# Substitutions in a nanobody directed at a Roseimicrobium HPt domain-containing protein

A helical phenylalanine, accompanied by leucines and a methionine, marked the site on the target, an HPt domain-containing protein from Roseimicrobium. Charged residues lay around this nonpolar group. The binder was a 122-residue nanobody. All structures and outcomes reflect a computer model's view of the interface, and none was measured.

Target sequence: MSATQPAVVDEDQFLQCLTGETEIDQDLLLLSMTQCEEALAAMSQALHSGNDAAWLQATHRARGFCGTMGFARAAHLWNIAEFEAKTPEARSESMAVIRNTVEELRAELRARGYEIPDTCISPS

Starting nanobody: QVQLQESGGGLVQAGGSLRLSCAKSGRTLALLVTGWFRQAPGKEREFVAAINWRGDSTNYADSVKGRFTILRDKGMNTAYLQMNSLEPEDTAVYYCAAGIFNGRDEDMYLFWGQGTQVTVSS

The two are predicted to dock like this:
């Protein structure tokens, strides 16, 4: 009963973000996945440098972006990373869970027919 | 790589007008919103105006409503901020930004220009 897990995609919110123009929507979803991957990279850098402010900035931005896009599960998990993950161990665990959810999102977008590469950004 | 370049800033007397331009280059199809922000000396950057890709949804900070108008060309590569009835309080560096969603939250804007100075003398 305590586990609450939103759907990977909130259908109504997600569809409201789409323009209906296939070429634009393909680019939109590629950019959106890039934002998710960049957020994870920024969180990793913040964690390894001990930079609490950078962690909070990265998680805050990702939570808002995903909520607006209708990426409901990811938004929920980034909310936890922002407000509840206080120790390096909790933060490392939250990143692992979010990585899994970003892969679920990638699979969901691919299932809807979008061309989403395995990695949208290069690791640095 | 998306790049944004502002132009049209400068010095103007109170009551005057300026038009700022924001030219976007690179891949722009997914950047559905253009916004303007400004930062006065010693203050945090604040939202000014935004316009969506269709040009049918605009949003303005209360402090500029009725004086500033955001416009775009039909090619979606250039947006404008027409600033009328300028006041000394409008003195700031003005930044163009591009994002996906029409909104006031600067965290939702993905790419930013370098800024252009607007100075309004009394």
């Amino acid at each position: 009963m305590s586990a609450t897990q939103p759907a990977v995609v909130d259908e109504d919110q997600f569809l409201q973000c789409l323009t209906g123009e296939t070429e634009i929507d393909q680019d939109l979803l590629l950019l959106s996945m890039t934002q998710c991957e960049e957020a994870l990279a920024a969180m990793s850098q913040a964690l390894h440098s001990g930079n609490d402010a950078a962690w909070l900035q990265a998680t805050h931005r990702a939570r808002g972006f995903c909520g607006t896009m209708g990426f409901a599960r990811a938004a929920h998990l980034w909310n936890i990373a922002e407000f509840e993950a206080k120790t390096p161990e909790a933060r490392s665990e939250s990143m692992a869970v979010i990585r899994n959810t970003v892969e679920e999102l990638r699979a969901e977008l691919r299932a809807r027919g979008y061309e989403i590469p395995d990695t949208c950004i290069s690791p640095s | 790589q998306v790049q944004l370049q502002e132009s049209g800033g400068g010095l103007v007397q109170a009551g005057g007008s300026l038009r700022l331009s924001c030219a976007k280059s690179g891949r722009t199809l997914a950047l559905l919103v253009t916004g303007w922000f400004r930062q006065a000396p010693g203050k945090e950057r604040e939202f000014v105006a935004a316009i969506n890709w269709r040009g049918d949804s605009t949003n303005y900070a209360d402090s500029v409503k009725g004086r500033f108008t955001i416009l775009r060309d039909k090619g979606m590569n250039t947006a404008y901020l027409q600033m009328n009835s300028l006041e000394p309080e409008d003195t700031a560096v003005y930044y163009c930004a591009a994002g996906i969603f029409n909104g006031r939250d600067e965290d939702m804007y993905l790419f930013w220009g370098q800024g252009t100075q607007v100075t309004v003398s009394s």

Numbering is sequential along each chain and follows no antibody scheme. Initially, the binder's CDR3 loop covered that phenylalanine, target Phe65, while CDR1 and CDR2 faced the stretch from target Thr19 to Leu31. Each trial altered the binder and was compared with the running best, at first the starting nanobody.

## Trial 1: alanine 30 to aspartate, isoleucine 100 to tyrosine

Given Asp30 in CDR1 and Tyr100 in CDR3, the model expected diminished binding. Ala30 had touched target Asp27, Leu28 and Leu31; aspartate held no steady contact, perhaps repelled by Asp27. Ile100 had rested on target Leu28, Leu31 and Phe65. In a shifted pose, tyrosine exchanged the leucines for target Thr68 and Met69 and hydrogen-bonded to target Ser32, while binder Arg27 lost its salt bridge. The pair was dropped.

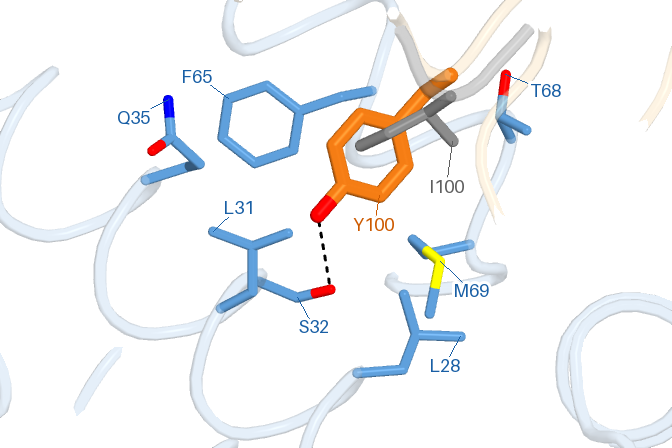
Isoleucine 100 to tyrosine near target Ser32, Phe65 and Thr68, with the old binder laid onto the new pose (old side chain gray, new orange, target blue). Only one of the repeated predictions is pictured each time, with dashes for its possible hydrogen bonds; only those that persist from model to model count as bonds in the text.

## Trial 2: alanine 30 to glycine, isoleucine 100 to methionine

Probably, Gly30 and Met100 left the binder holding the target less tightly. Glycine made no steady contact, and methionine reached target Phe65 and Met69 but left both leucines. The pose moved again, suggesting that branched isoleucine helped to seat the binder. The starting design was retained.

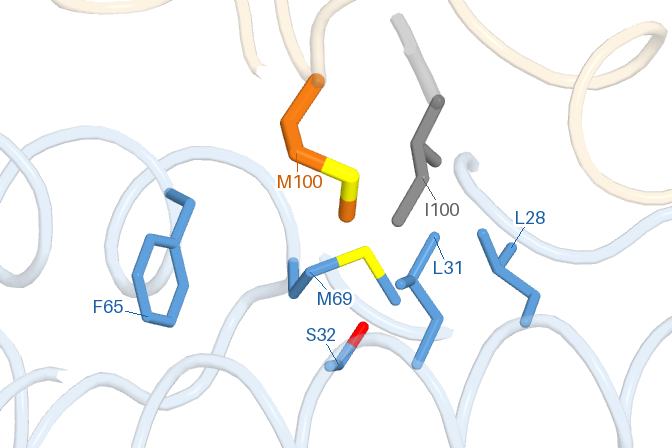
Isoleucine 100 to methionine near target Leu28, Phe65 and Met69.

## Trial 3: arginine 27 to isoleucine, aspartate 107 to tyrosine

Ile27 and Tyr107 yielded a binder predicted to grip far less firmly than the running best. In CDR1, Arg27 had formed a salt bridge with target Asp27; in CDR3, Asp107 had met target Arg61 through a backbone hydrogen bond. Removing two charges that complemented the target may explain why no reliable pose emerged.

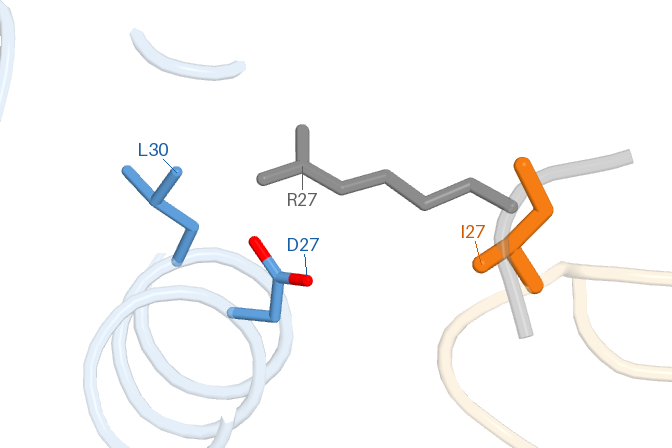
Arginine 27 to isoleucine beside target Asp27 and Leu30.

## Trial 4: leucine 32 to tyrosine, phenylalanine 101 to methionine

Tyr32 and Met101 seemed to diminish predicted affinity greatly, and the binder could not be placed with confidence. Leu32 in CDR1 had only grazed target Thr19 and Ile24, whereas Phe101 in CDR3 had lain against target Cys17, Phe65, Thr68 and Met69. Flexible methionine may have replaced that flat ring poorly, or tyrosine may have crowded CDR1.

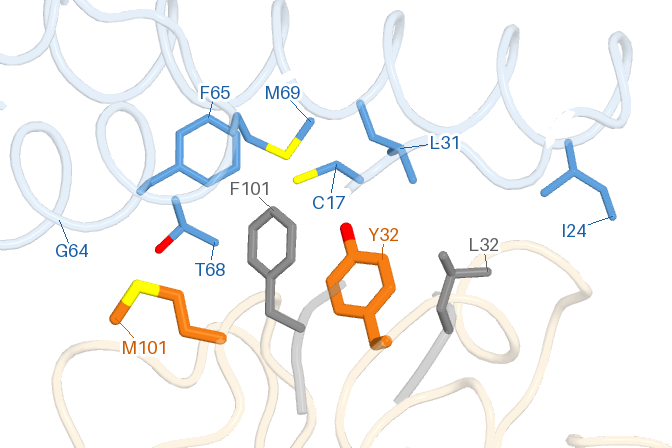
Leucine 32 to tyrosine and phenylalanine 101 to methionine near target Cys17, Ile24 and Phe65.

## Trial 5: alanine 30 to glycine, glycine 103 to arginine

Edited to carry Gly30 and Arg103, the binder was predicted to bind much more strongly. Alanine's packing gave way to a backbone hydrogen bond with target Asp27, and binder Leu32 gained contact with target Leu28. In CDR3, arginine hydrogen-bonded to target Thr68, where glycine had made no steady contact.

Losing the methyl group may have let the CDR1 backbone settle against the helix. Gly30 had not made this bond alongside Met100, however, so its effect appeared to depend on context. Both substitutions entered the running best.

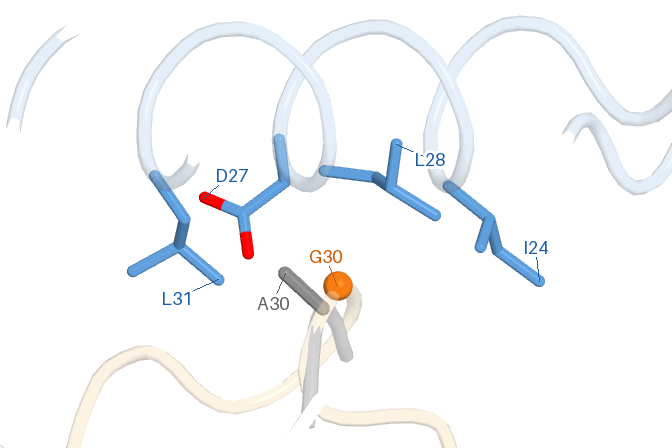
Alanine 30 to glycine beside target Asp27, Leu28 and Leu31.

## Trial 6: aspartate 56 to glycine, methionine 108 to leucine

With Gly56 and Leu108 introduced, predicted binding was better. Position 56 in CDR2 made no steady contact before or after. In CDR3, Met108 had leaned on target Phe65, whereas leucine only brushed Gly64, Phe65 and Thr68.

Binder Arg54 gained a salt bridge to target Glu21 and contact with target Thr19, although Arg103 lost its hydrogen bond. Removing a nearby negative charge may have freed Arg54, but neither substitution was tested alone. Both were carried forward.

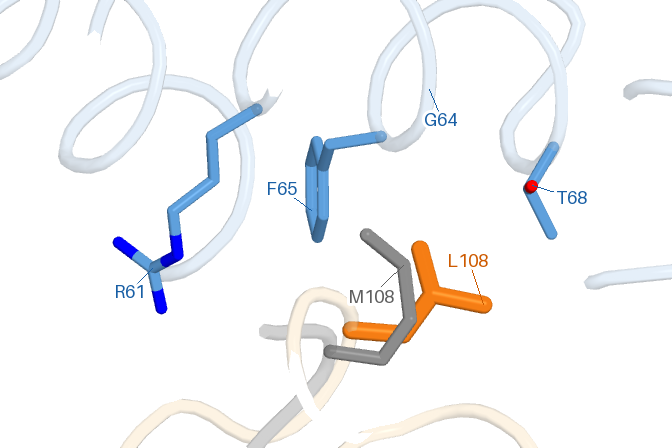
Methionine 108 to leucine near target Gly64, Phe65 and Thr68.

## Trial 7: glycine 30 to arginine, leucine 110 to asparagine

Given Arg30 and Asn110, the model expected sharply diminished binding and found no dependable pose. Arginine added bulk where the Gly30 backbone had met target Asp27. Leu110 in CDR3 had covered target Gln35 and Phe65, a contact that a short polar amide probably could not sustain.

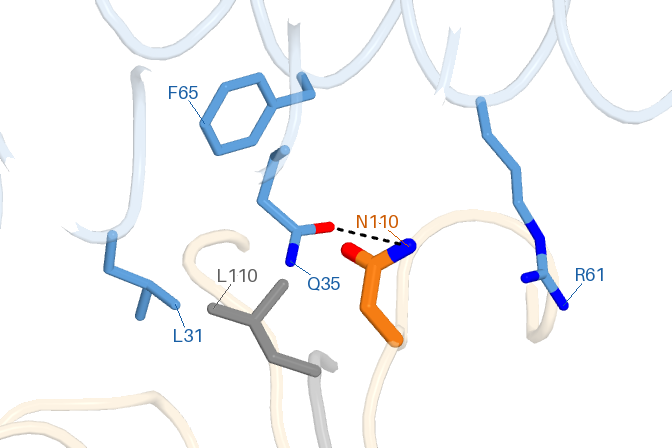
Leucine 110 to asparagine near target Gln35 and Phe65.

## Trial 8: arginine 103 to lysine, leucine 110 to isoleucine

Lys103 and Ile110 probably left the binder holding the target about as tightly. Arginine's faint touch on target Thr68 disappeared, while isoleucine preserved the contacts with target Gln35 and Phe65. Either branched nonpolar residue thus appeared to suit position 110. The running best was unchanged.

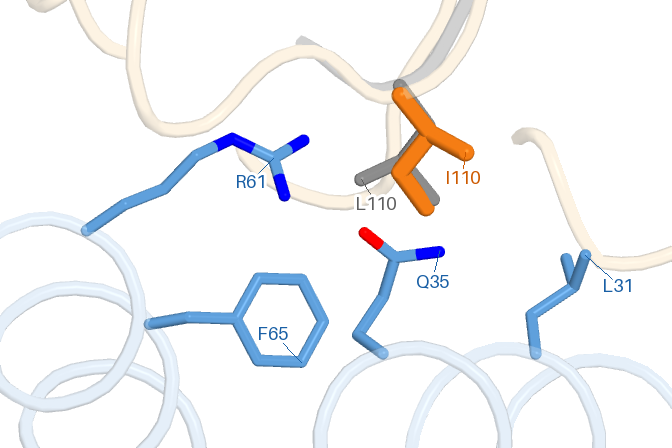
Leucine 110 to isoleucine near target Gln35 and Phe65.

## Trial 9: isoleucine 100 to methionine, phenylalanine 101 to asparagine

Met100 and Asn101 produced a binder with a far weaker predicted grip and no trustworthy pose. Both original residues had pressed on target Phe65. Asparagine offered little nonpolar surface in place of the ring, which may have compounded a poorer fit by methionine.

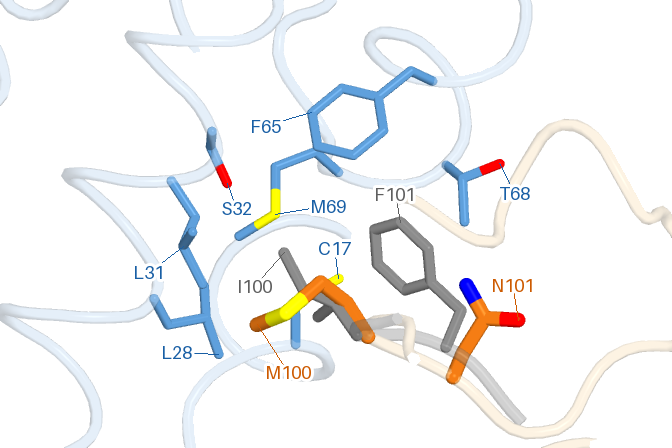
Isoleucine 100 to methionine and phenylalanine 101 to asparagine, laid onto the earlier pose near target Leu28, Phe65 and Met69.

## Trial 10: phenylalanine 101 to tyrosine, leucine 108 to phenylalanine

Tyr101 and Phe108 appeared to reduce modelled affinity severely, leaving the pose unresolved. Tyrosine added a hydroxyl to the ring that had faced target Cys17 and Met69, and phenylalanine enlarged a residue that had skimmed target Gly64. Either could have overfilled the available space.

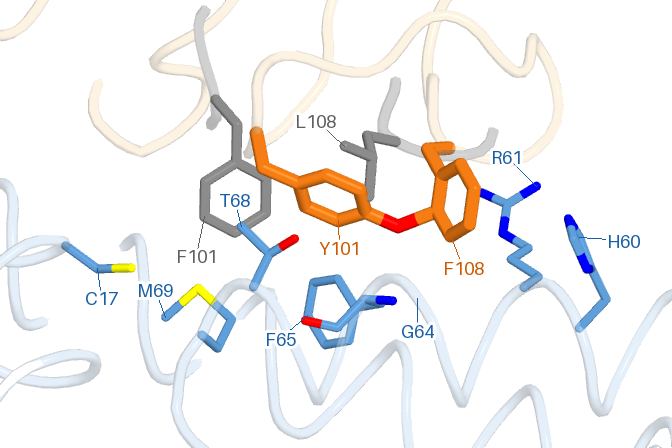
Phenylalanine 101 to tyrosine and leucine 108 to phenylalanine near target Gly64, Phe65 and Met69.

## Trial 11: isoleucine 100 to threonine, aspartate 107 to glutamate

Carrying Thr100 and Glu107, the binder was predicted to bind much less strongly. Isoleucine's packing on target Leu28 and Phe65 dwindled to a light touch on Leu31 and Phe65, suggesting that threonine was too small and polar despite its branching. Glutamate still lay against target Arg61 but lost the backbone hydrogen bond.

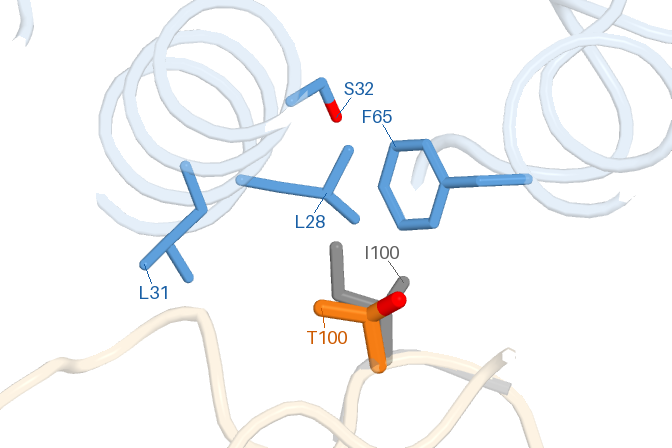
Isoleucine 100 to threonine near target Leu28, Leu31 and Phe65.

## Trial 12: leucine 29 to tyrosine, leucine 110 to glutamine

With Tyr29 and Gln110 in place, binding was likely to be far poorer, and no credible pose was obtained. Leu29 in CDR1 had contacted target Glu23 and Ile24 and made a backbone hydrogen bond with target Asp27. A larger ring may have disturbed this arrangement, while glutamine brought another polar amide toward target Phe65.

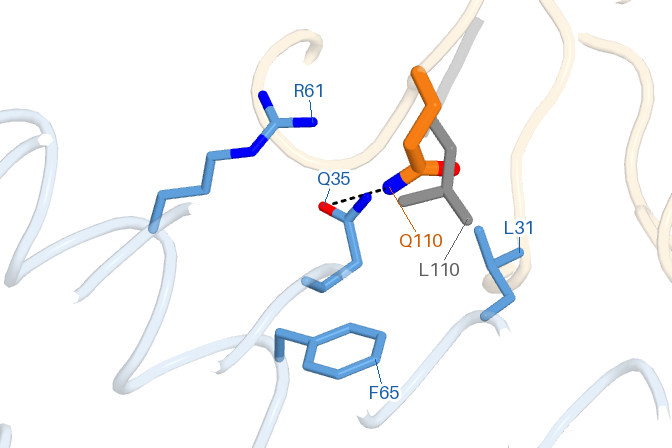
Leucine 110 to glutamine near target Gln35 and Phe65.

## Trial 13: glycine 30 to aspartate, leucine 108 to arginine

Given Asp30 and Arg108, the model expected greatly diminished binding, with no secure placement. Aspartate risked repulsion where glycine had bonded to target Asp27. Arginine put a long, charged side chain where leucine had bordered target Gly64 and Phe65, which offered no countercharge.

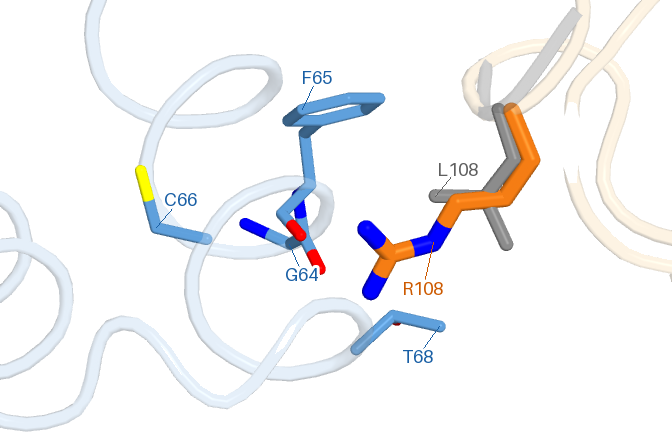
Leucine 108 to arginine, laid onto the earlier pose near target Gly64, Phe65 and Thr68.

## Trial 14: glycine 30 to isoleucine, leucine 32 to glutamine

Ile30 and Gln32 probably left the binder attached far less tightly, and its pose was uncertain. Isoleucine may have obstructed the backbone's approach to target Asp27, while glutamine replaced the nonpolar side chain that had rested on target Thr19.

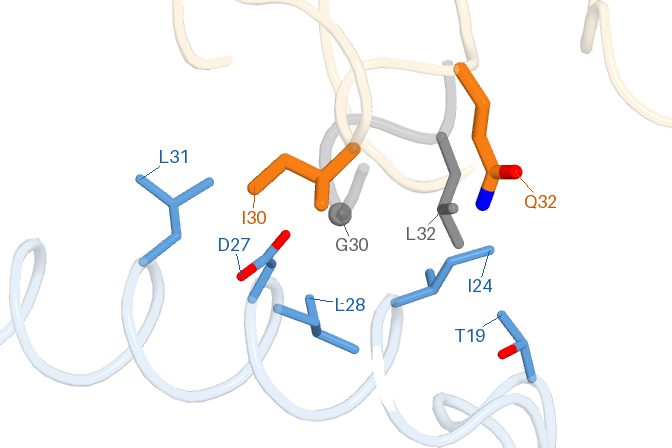
Glycine 30 to isoleucine and leucine 32 to glutamine near target Thr19, Ile24 and Asp27.

## Trial 15: threonine 28 to glutamate, phenylalanine 101 to arginine

Glu28 and Arg101 gave a binder predicted to grip much less firmly. Thr28 in CDR1 had grazed target Asp27; glutamate reached target Leu31 but brought a like charge close to that aspartate. Arginine retained contact with target Cys17 and lost Phe65, Thr68 and Met69. Repulsion and lost packing plausibly both contributed.

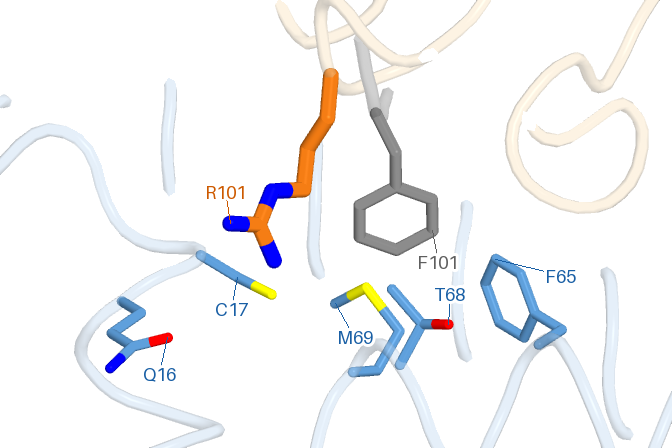
Phenylalanine 101 to arginine near target Cys17, Phe65 and Met69.

## Trial 16: isoleucine 100 to lysine, tyrosine 109 to glutamate

Lys100 and Glu109 seemed to lower predicted affinity steeply, and no convincing pose remained. Lysine introduced a charge where isoleucine had met target Leu28 and Phe65, probably a costly place to bury it. Tyr109 in CDR3 had made a backbone hydrogen bond with target Arg61, which does not by itself explain any side-chain preference.

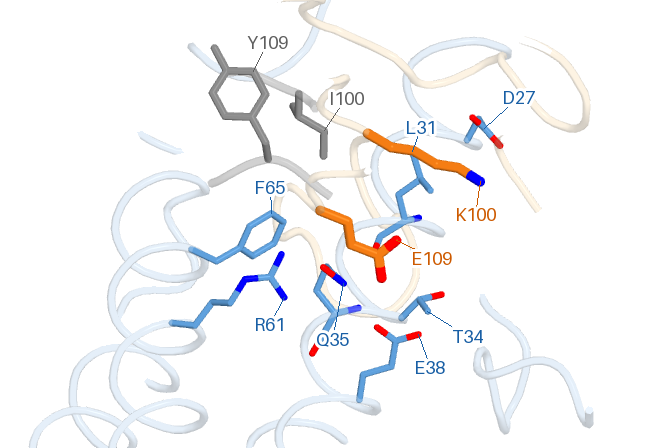
Isoleucine 100 to lysine and tyrosine 109 to glutamate, laid onto the earlier pose near target Leu31, Arg61 and Phe65.

## The final design and the target's preferences

The overall best came from trial 6 and differed from the start by Gly30, Gly56, Arg103 and Leu108. Its interface was modelled with confidence, and its predicted binding was far better than the starting nanobody's.

Final nanobody: QVQLQESGGGLVQAGGSLRLSCAKSGRTLGLLVTGWFRQAPGKEREFVAAINWRGGSTNYADSVKGRFTILRDKGMNTAYLQMNSLEPEDTAVYYCAAGIFNRRDEDLYLFWGQGTQVTVSS

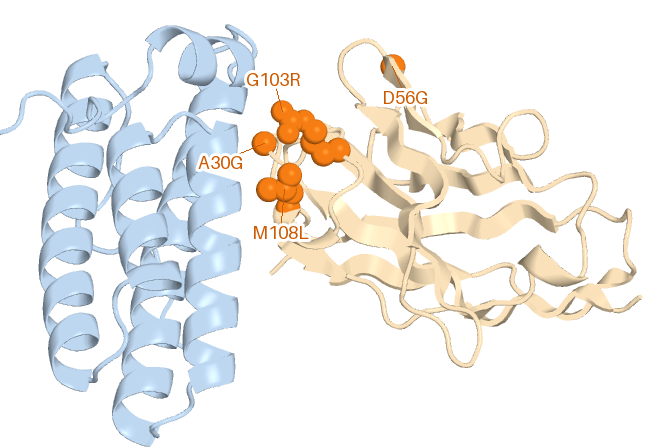
The final complex, with the target pale blue, the binder pale orange and side chains differing from the start as orange spheres.

Because substitutions were paired, individual preferences remain inferences. The predictions favored a nonpolar CDR3 surface around target Phe65: isoleucine at binder position 100, phenylalanine at 101, and leucine or isoleucine at 110. In CDR1, they favored leucines at 29 and 32, with glycine at 30 allowing a backbone hydrogen bond to target Asp27. At the margins, they favored binder Arg54 paired with target Glu21, and binder Asp107 and Tyr109 making backbone hydrogen bonds with target Arg61.

They disfavored polar or charged replacements over the nonpolar patch, bulky residues at binder position 30, aromatic or charged residues at 108, and acidic side chains near target Asp27.